# A nanobody against an XRE-family regulator

Let's begin with an aspartate on a target helix, which offers a binder both a negative charge and a backbone oxygen. A second aspartate, a tyrosine and a phenylalanine lie nearby. The target is a Negativicutes transcriptional regulator containing an XRE-family helix-turn-helix domain, and our binder is a nanobody.

Target sequence: MRLKELRLRQNLNQKDIAKYINKTTQAYSLYERGERDPDSATLILLADFFDVSLDYLLGRTDQSKPTIPPVEKASGDLPQEALDRIEEFKDLMRLKYGKNQ

Starting nanobody: QVQLQESGGGLEQAGDSLRLSCAASGLTVRLYGMGWFRQAPGKEREFVAYIRPVSGRTYYTNSVKGRFTISRDNAKNTVYLQMNSLKPEDTAVYYCARIYGSGLYRDHGAAHYWGQGTQVTVSS

In silico complex, binder last:
């Protein structure tokens, strides 16, 4: 996992990343050293934070970002059922994190 | 605690330019997704612009692409919205916010720590 490399390239402290992923600095340090595996939600937040693919983060590729064009083009390949499910997920997130509930 | 303070709003004529500022305390703007939203009278807050944590990659709503630019100054811990070629349709209260998760930046329900807003009025 490329956590230490990515952190040092950006001149960041472990506490900076820990705050973003809602973990203690100690927990992040264990992920970085390979002594604890982050759960899938934490992996998604880490990939999001560094703006890299999950495959690059895990060391499965040397490409730091997808070569595929922006989301607009990628979503154009999706069947309508998949697009409908994406909208349903957005609605659920709005309900869960909305101001009034 | 986290506070976001918008400033720089005013009364402008169509075609004018205006720069909004969002000074942050209690969070480091480089480390979080930050966005601008706006709310016209009687309407919901709508997404305007978003800047990603770390990489600084930017995203815009279609109606402002090519006219507005979101940026940040990490040394001043401030997010900016440069608004060029203003139109009367841009009239709104503009809000700065931290966005939870980069995939949700278009949804005002995912925004946190709203500032008080700054009024932009564009006359024809």
């Amino acid at each position: 996992m490329r956590l230490k490399e990515l952190r040092l390239r950006q001149n960041l402290n472990q506490k900076d990343i820990a705050k973003y992923i809602n973990k203690t600095t100690q927990a992040y340090s264990l992920y970085e050293r390979g002594e604890r595996d982050p759960d899938s939600a934490t992996l998604i937040l880490l990939a999001d934070f560094f703006d890299v693919s999950l495959d690059y983060l895990l060391g499965r590729t040397d490409q730091s970002k997808p070569t595929i064009p922006p989301v607009e083009k990628a979503s154009g390949d999706l069947p309508q059922e998949a697009l409908d499910r994406i909208e349903e997920f957005k609605d659920l997130m709005r309900l869960k994190y909305g101001k009034n509930q | 605690q986290v506070q976001l303070q918008e400033s720089g709003g005013g009364l402008e004529q169509a075609g004018d330019s205006l720069r909004l500022s969002c000074a942050a305390s209690g969070l480091t703007v480089r480390l979080y997704g930050m966005g601008w939203f706006r709310q016209a009278p009687g309407k919901e807050r709508e997404f305007v612009a978003y800047i990603r944590p770390v990489s600084g990659r930017t995203y815009y709503t279609n109606s402002v692409k090519g006219r507005f630019t979101i940026s940040r100054d990490n040394a001043k811990n401030t997010v900016y919205l440069q608004m060029n070629s203003l139109k009367p349709e841009d009239t709104a209260v503009y809000y700065c916010a931290r966005i939870y998760g980069s995939g949700l930046y278009r949804d005002h329900g995912a925004a946190h720590y709203w500032g008080q807003g700054t009024q932009v009025t564009v006359s024809s």

Every structure and binding effect here comes from computation, not experiment. Numbering runs sequentially along each chain, without an antibody scheme. Each variant is compared with the parent sequence, the best design so far.

## CDR2 and the loops around it

Take R52N+G109F. The binder's Arg52, in CDR2, forms salt bridges with the target's Asp48 and Asp51 and a hydrogen bond to the Asp48 backbone; Gly109 has no consistent contact. Following these edits, the nanobody is predicted to bind more weakly. No reliable pose emerges, but neutral asparagine presumably cannot replace the charge pairing.

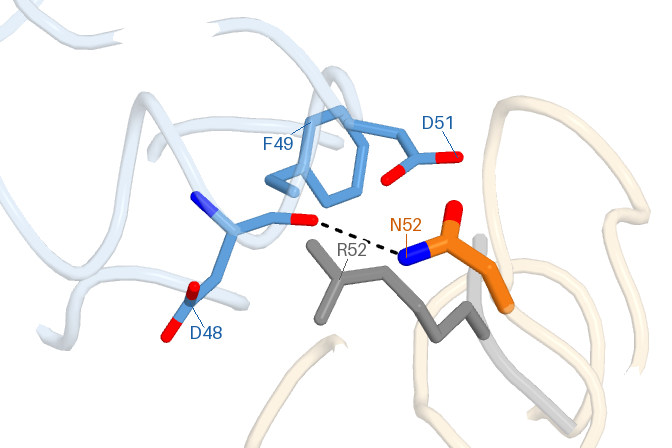
R52N is shown near target Asp48 and Asp51, with the old side chain gray, the new one orange and target residues blue. The close-ups each come from a single predicted structure, whose polar contacts are dashed; the discussion ignores those that don't recur across predictions.

L31V+R52I changes the same arginine along with CDR1's Leu31, which rests against target Asp16. Grafting these onto the parent sequence loosens its predicted grip. The placement is uncertain, though isoleucine seems a poor partner for aspartates.

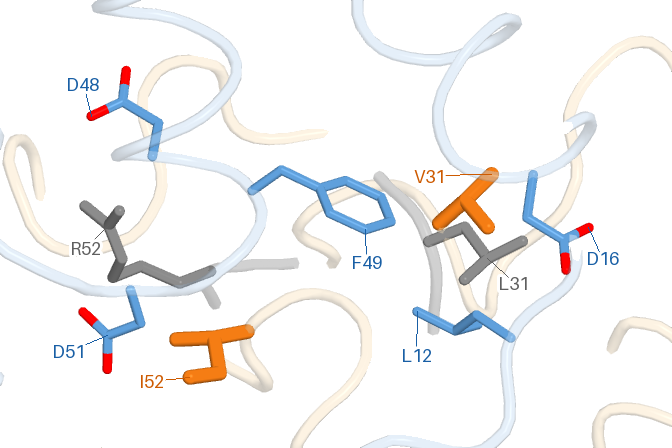
L31V+R52I appears with target Asp16, Asp48 and Asp51.

R30E+S102G replaces two hydrogen-bonding residues: CDR1's Arg30 reaches target Gln10, and CDR3's Ser102 reaches target Asp48. We examine computed binding, and the result is a loss. Without a dependable structure, we cannot tell which edit is responsible.

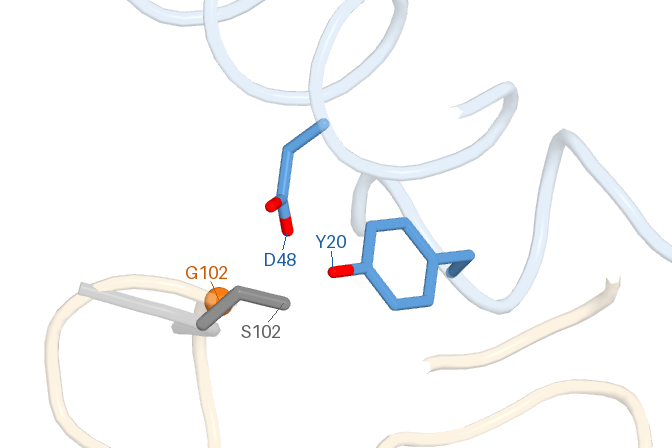
S102G is laid onto the earlier pose, near target Tyr20 and Asp48.

G101K+D107F alters CDR3, where Gly101 grazes target Asp48 and Asp107 pairs with target Arg94. Predicted binding remains comparable, and we keep the parent sequence. The nanobody shifts, neither new residue holds a contact, and Ser102 loses its hydrogen bond. These contacts don't explain the tie.

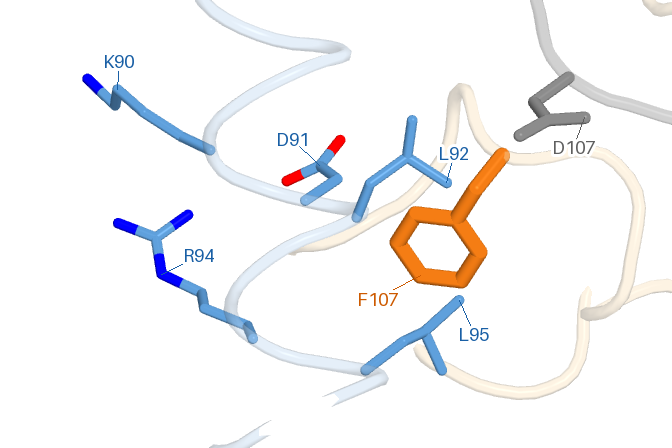
D107F appears with target Lys90, Arg94 and Leu95.

With L31M+S55N, we change the leucine against target Asp16 and the CDR2 serine that hydrogen-bonds to target Asp51. The nanobody is now expected to bind more weakly. Its pose is unresolved; perhaps longer side chains fit these places poorly.

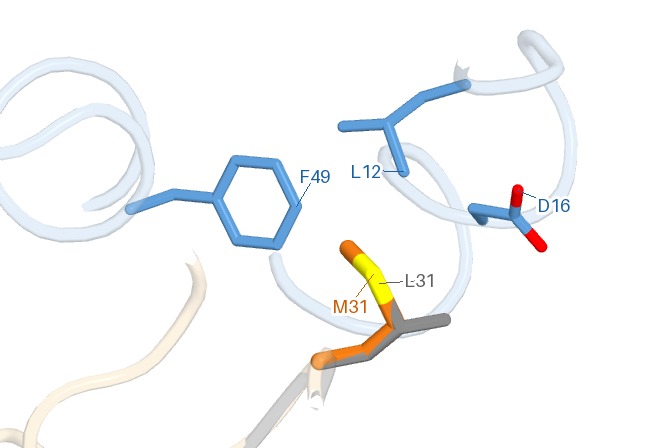
L31M is laid onto the earlier pose, near target Leu12, Asp16 and Phe49.

## CDR3 and the target's tyrosine

Now consider Y32T+G101P. CDR1's Tyr32 lies against target Tyr20, while Gly101 only brushes target Asp48. Adding this pair greatly improves the modelled grip, and it becomes the parent sequence.

Thr32 hardly reaches Tyr20, but Pro101 settles against target Met93. The binder's Tyr100 now leans on Tyr20 and hydrogen-bonds to its backbone and to target Asn22, although Ser102 loses its side-chain bond to Asp48. Proline restricts a backbone that glycine leaves flexible, so it may hold CDR3 in a useful shape, but the two edits aren't separated.

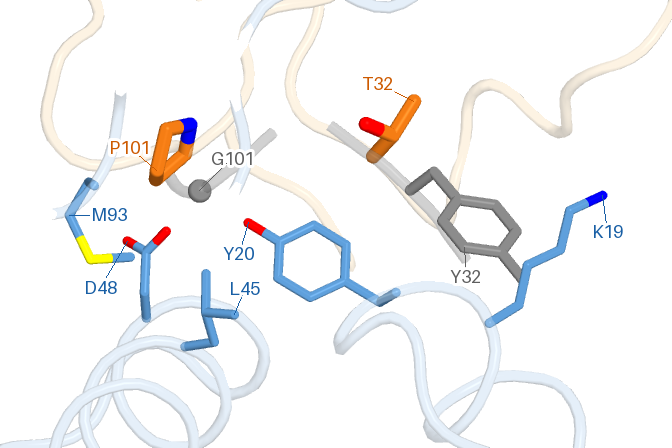
Y32T+G101P appears with target Tyr20, Asp48 and Met93.

L104I+D107N edits the CDR3 leucine now resting on target Lys90 and the aspartate paired with target Arg94. The computed result is a large loss relative to the parent sequence. In a shifted pose, neither replacement keeps a contact and Tyr100 lets go, though Pro101 meets target Asp48. Lost charge or altered branching may displace the loop.

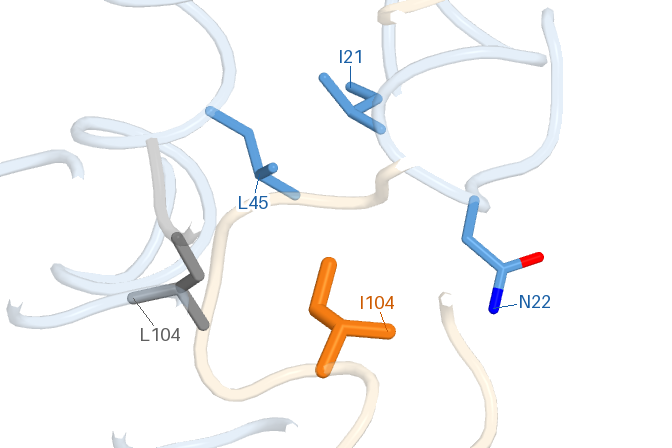
L104I appears with target Ile21, Asn22 and Leu45, the old binder laid onto the new pose.

## The acidic patch

R52Y+G103S changes the arginine spanning both aspartates and a CDR3 glycine whose backbone bonds to target Asp48. Predicted binding deteriorates. The nanobody docks differently, with Tyr52 against target Asp51 and hydrogen-bonded to target Thr67, and Ser103 unengaged. These contacts apparently don't repay the missing salt bridges.

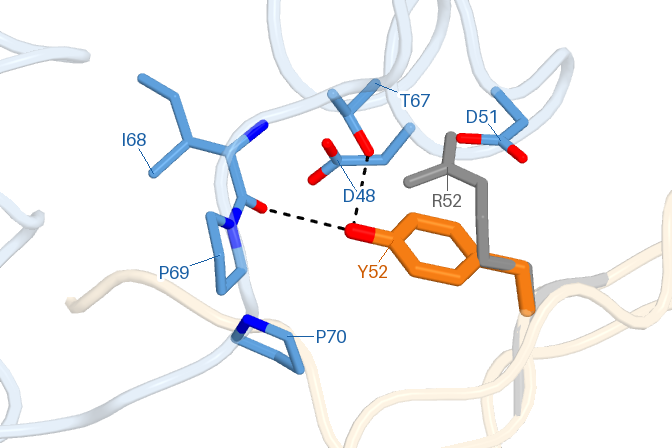
R52Y appears with target Asp51 and Thr67, the old binder laid onto the new pose.

R52N+S102Y replaces that arginine together with Ser102, whose backbone now bonds to target Asp48. Following these edits, the nanobody is predicted to bind far more weakly. We get no trustworthy pose; lost charge and added bulk are both plausible causes.

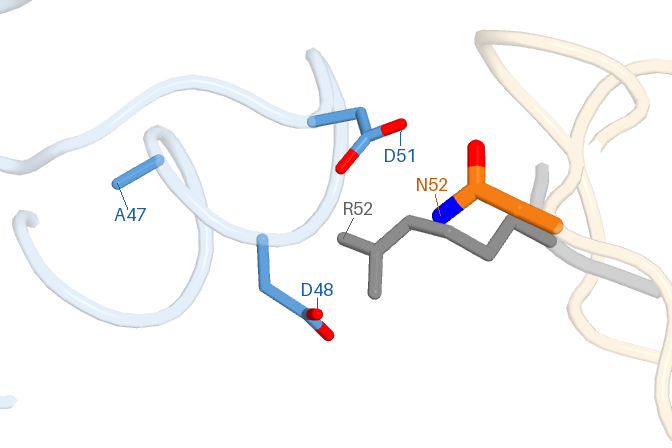
R52N is laid onto the earlier pose, near target Asp48 and Asp51.

In R57L+G103N, CDR2's Arg57 starts out paired with target Asp51, though close to the target's positive Lys65, and Gly103 has its backbone bond to Asp48. These edits sharply loosen the predicted grip. The geometry is uncertain, but any relief from repulsion seems outweighed by losing the salt bridge or the glycine.

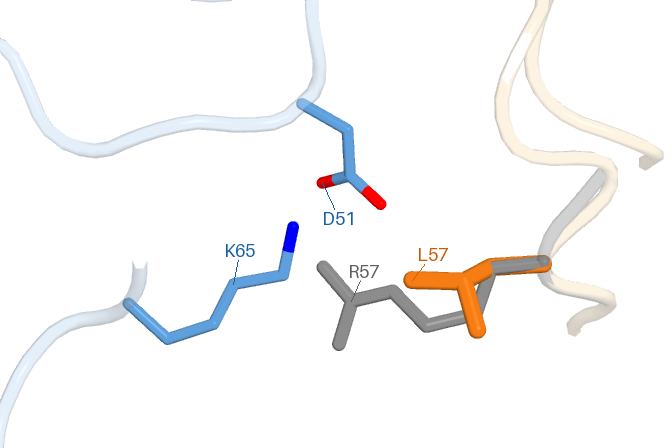
R57L is laid onto the earlier pose, near target Asp51 and Lys65.

## The prolines and their neighbors

P101G+R106Y replaces the proline against target Met93 and a CDR3 arginine with no regular partner. Computed binding shows a large loss. The pose moves, Gly101 skims target Tyr20 and Asp48, and Tyr106 stays free. The binder's Tyr100 also loses its packing and its bond to target Asn22, consistent with proline organizing the loop.

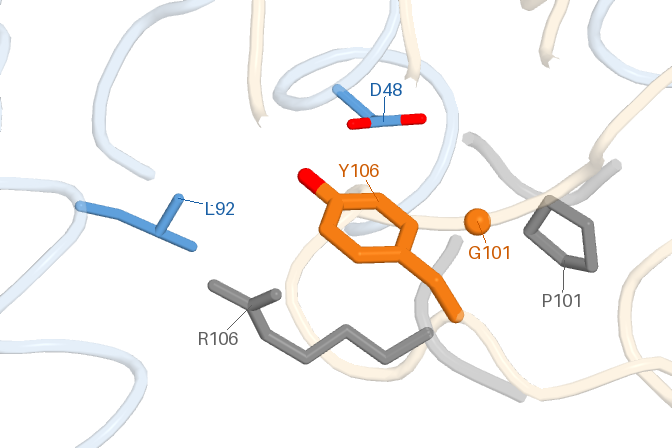
P101G+R106Y appears with target Asp48 and Leu92, the old binder laid onto the new pose.

R30Y+P53L changes the arginine bonded to target Gln10 and the CDR2 proline against target Phe49. Predicted binding deteriorates badly, leaving no clear pose. Leucine may crowd the phenylalanine, or tyrosine may fail to reproduce arginine's hydrogen bonds.

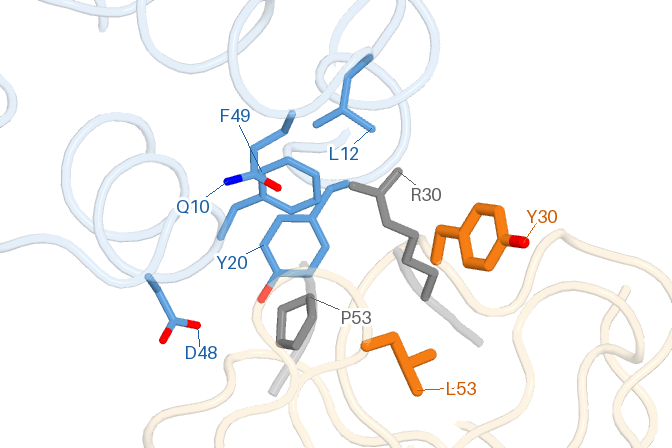
R30Y+P53L is laid onto the earlier pose, near target Gln10, Tyr20 and Phe49.

R52G+L104M removes the side chain bridging the aspartates and swaps the leucine beside target Lys90. This variant is expected to bind much more weakly. Its placement is unsettled, but glycine offers no charge to the acidic patch, which likely contributes.

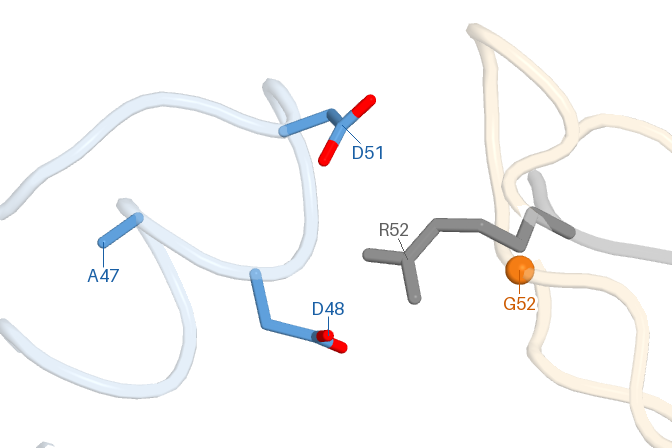
R52G appears with target Ala47, Asp48 and Asp51.

L31K+S55I revisits the leucine on target Asp16 and the serine bonded to target Asp51. Grafting these in greatly loosens the computed grip, and no pose is convincing. Lysine could in principle pair with Asp16, but isoleucine lacks serine's hydroxyl, which may matter more.

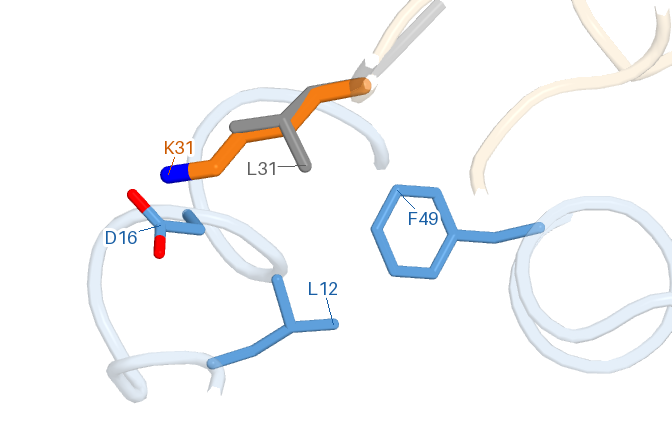
L31K is laid onto the earlier pose, near target Leu12, Asp16 and Phe49.

R52L+D107Y exchanges the binder's salt-bridge partners for the target's aspartates and Arg94. The predicted result is a large loss. There is no dependable structure, though giving up charge pairing in both loops is a likely reason.

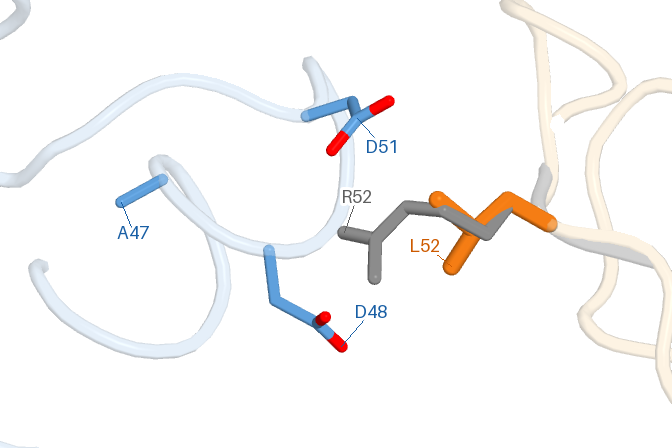
R52L is laid onto the earlier pose, near target Asp48 and Asp51.

## Along the CDR3 loop

T32Y+S102G changes the threonine that grazes target Tyr20 and the serine whose backbone bonds to target Asp48. Predicted binding improves, and both edits carry forward.

The pose shifts so that Tyr32 and Pro101 both press against Tyr20, while the binder's Tyr100 disengages. Gly102 lightly meets target Tyr20, Leu45 and Asp48. Better packing around the target's ring may explain the gain. Notice that Thr32 is evidently dispensable, and that S102G earlier appeared in a losing pair: its companion edit or the surrounding sequence seems to matter.

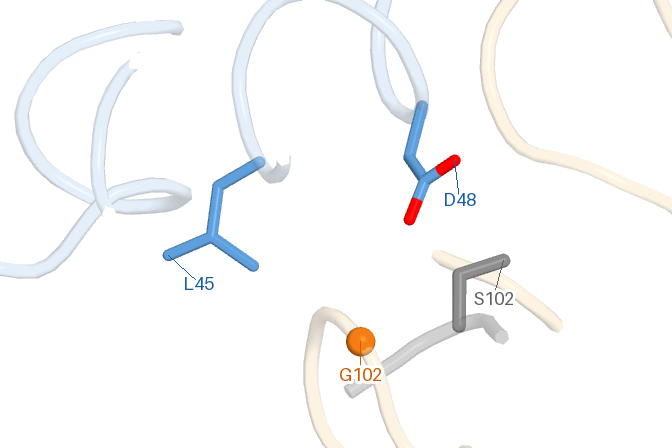
S102G appears with target Leu45 and Asp48, the old binder laid onto the new pose.

Y100E+R106Y replaces two CDR3 residues that now lack consistent target contacts. Following these edits, the nanobody is predicted to bind more strongly, and this becomes the parent sequence. The pose shifts, Tyr106 just brushes target Ile86, and Glu100 finds no partner. The loop is more negative, but the contacts don't explain the gain.

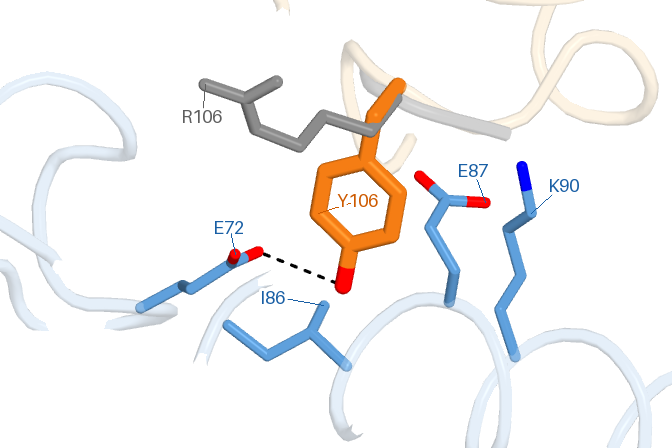
R106Y appears with target Ile86, Glu87 and Lys90, the old binder laid onto the new pose.

P101W+Y106K changes the proline against target Tyr20 and the tyrosine skimming target Ile86. These edits greatly loosen the predicted grip. The pose is uncertain; tryptophan may be too bulky or lack proline's backbone restraint, and lysine could contribute too.

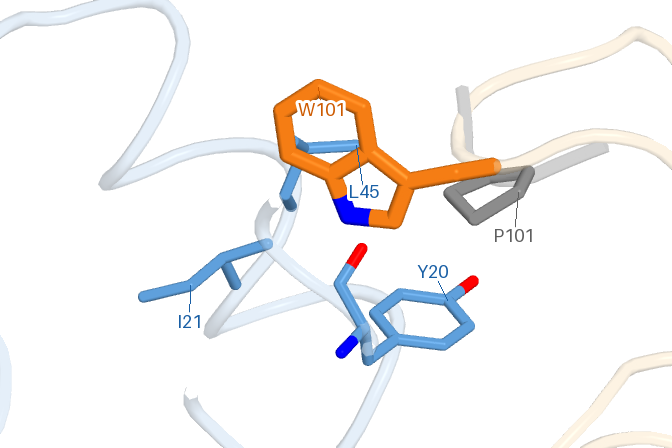
P101W is laid onto the earlier pose, near target Tyr20, Ile21 and Leu45.

P53V+P101F replaces both prolines touching target Tyr20, with Pro53 also against target Phe49. We examine computed binding and find a large loss. No reliable pose emerges, but compact, rigid rings may suit this aromatic surface better than hydrophobicity alone.

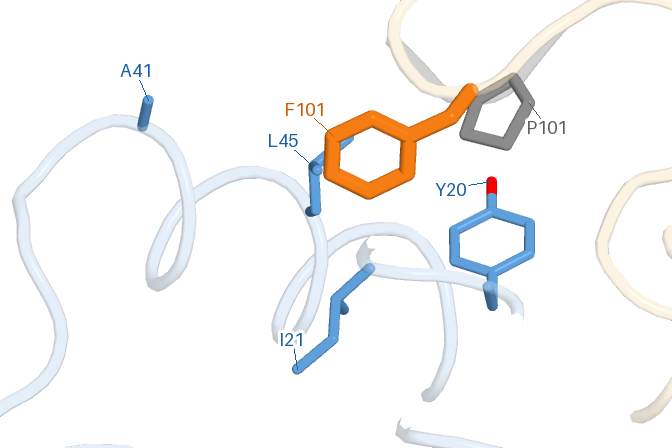
P101F is laid onto the earlier pose, near target Tyr20, Ala41 and Leu45.

## The whole interface

The best design carries Y100E+G101P+S102G+R106Y, with Tyr32 restored. It is predicted to bind far better than the start, through a confidently modelled interface.

Final sequence: QVQLQESGGGLEQAGDSLRLSCAASGLTVRLYGMGWFRQAPGKEREFVAYIRPVSGRTYYTNSVKGRFTISRDNAKNTVYLQMNSLKPEDTAVYYCARIEPGGLYYDHGAAHYWGQGTQVTVSS

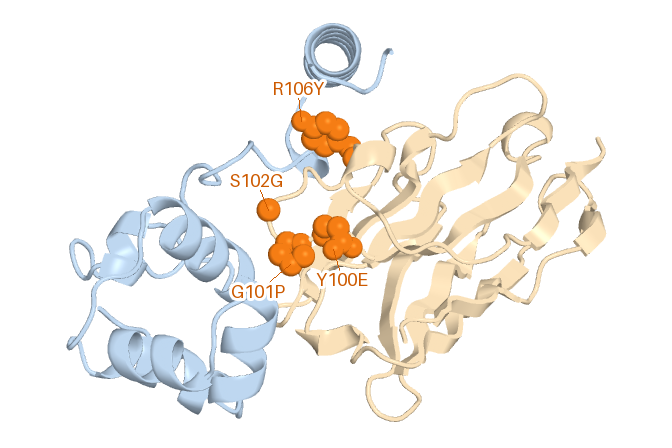
The final complex shows the target in pale blue and the binder in pale orange, with side chains that differ from the start as orange spheres.

So what does this target want? At its Asp48 and Asp51, the predictions favor positive charge and hydrogen-bond donors, supplied by the binder's Arg52, Arg57 and small, polar Ser55. At its Tyr20 and Phe49, they favor close packing from the binder's aromatic Tyr32 and compact Pro53, Val54 and Pro101. The binder's Arg30 adds hydrogen bonds to target Gln10, and Leu31 covers target Asp16.

The predictions argue against neutral replacements for Arg52, larger residues in place of Ser55, and exchanging either proline for something floppier or bulkier. Because every variant carries paired edits, these are inferred preferences, best supported at Arg52, where every replacement tried accompanies weaker predicted binding.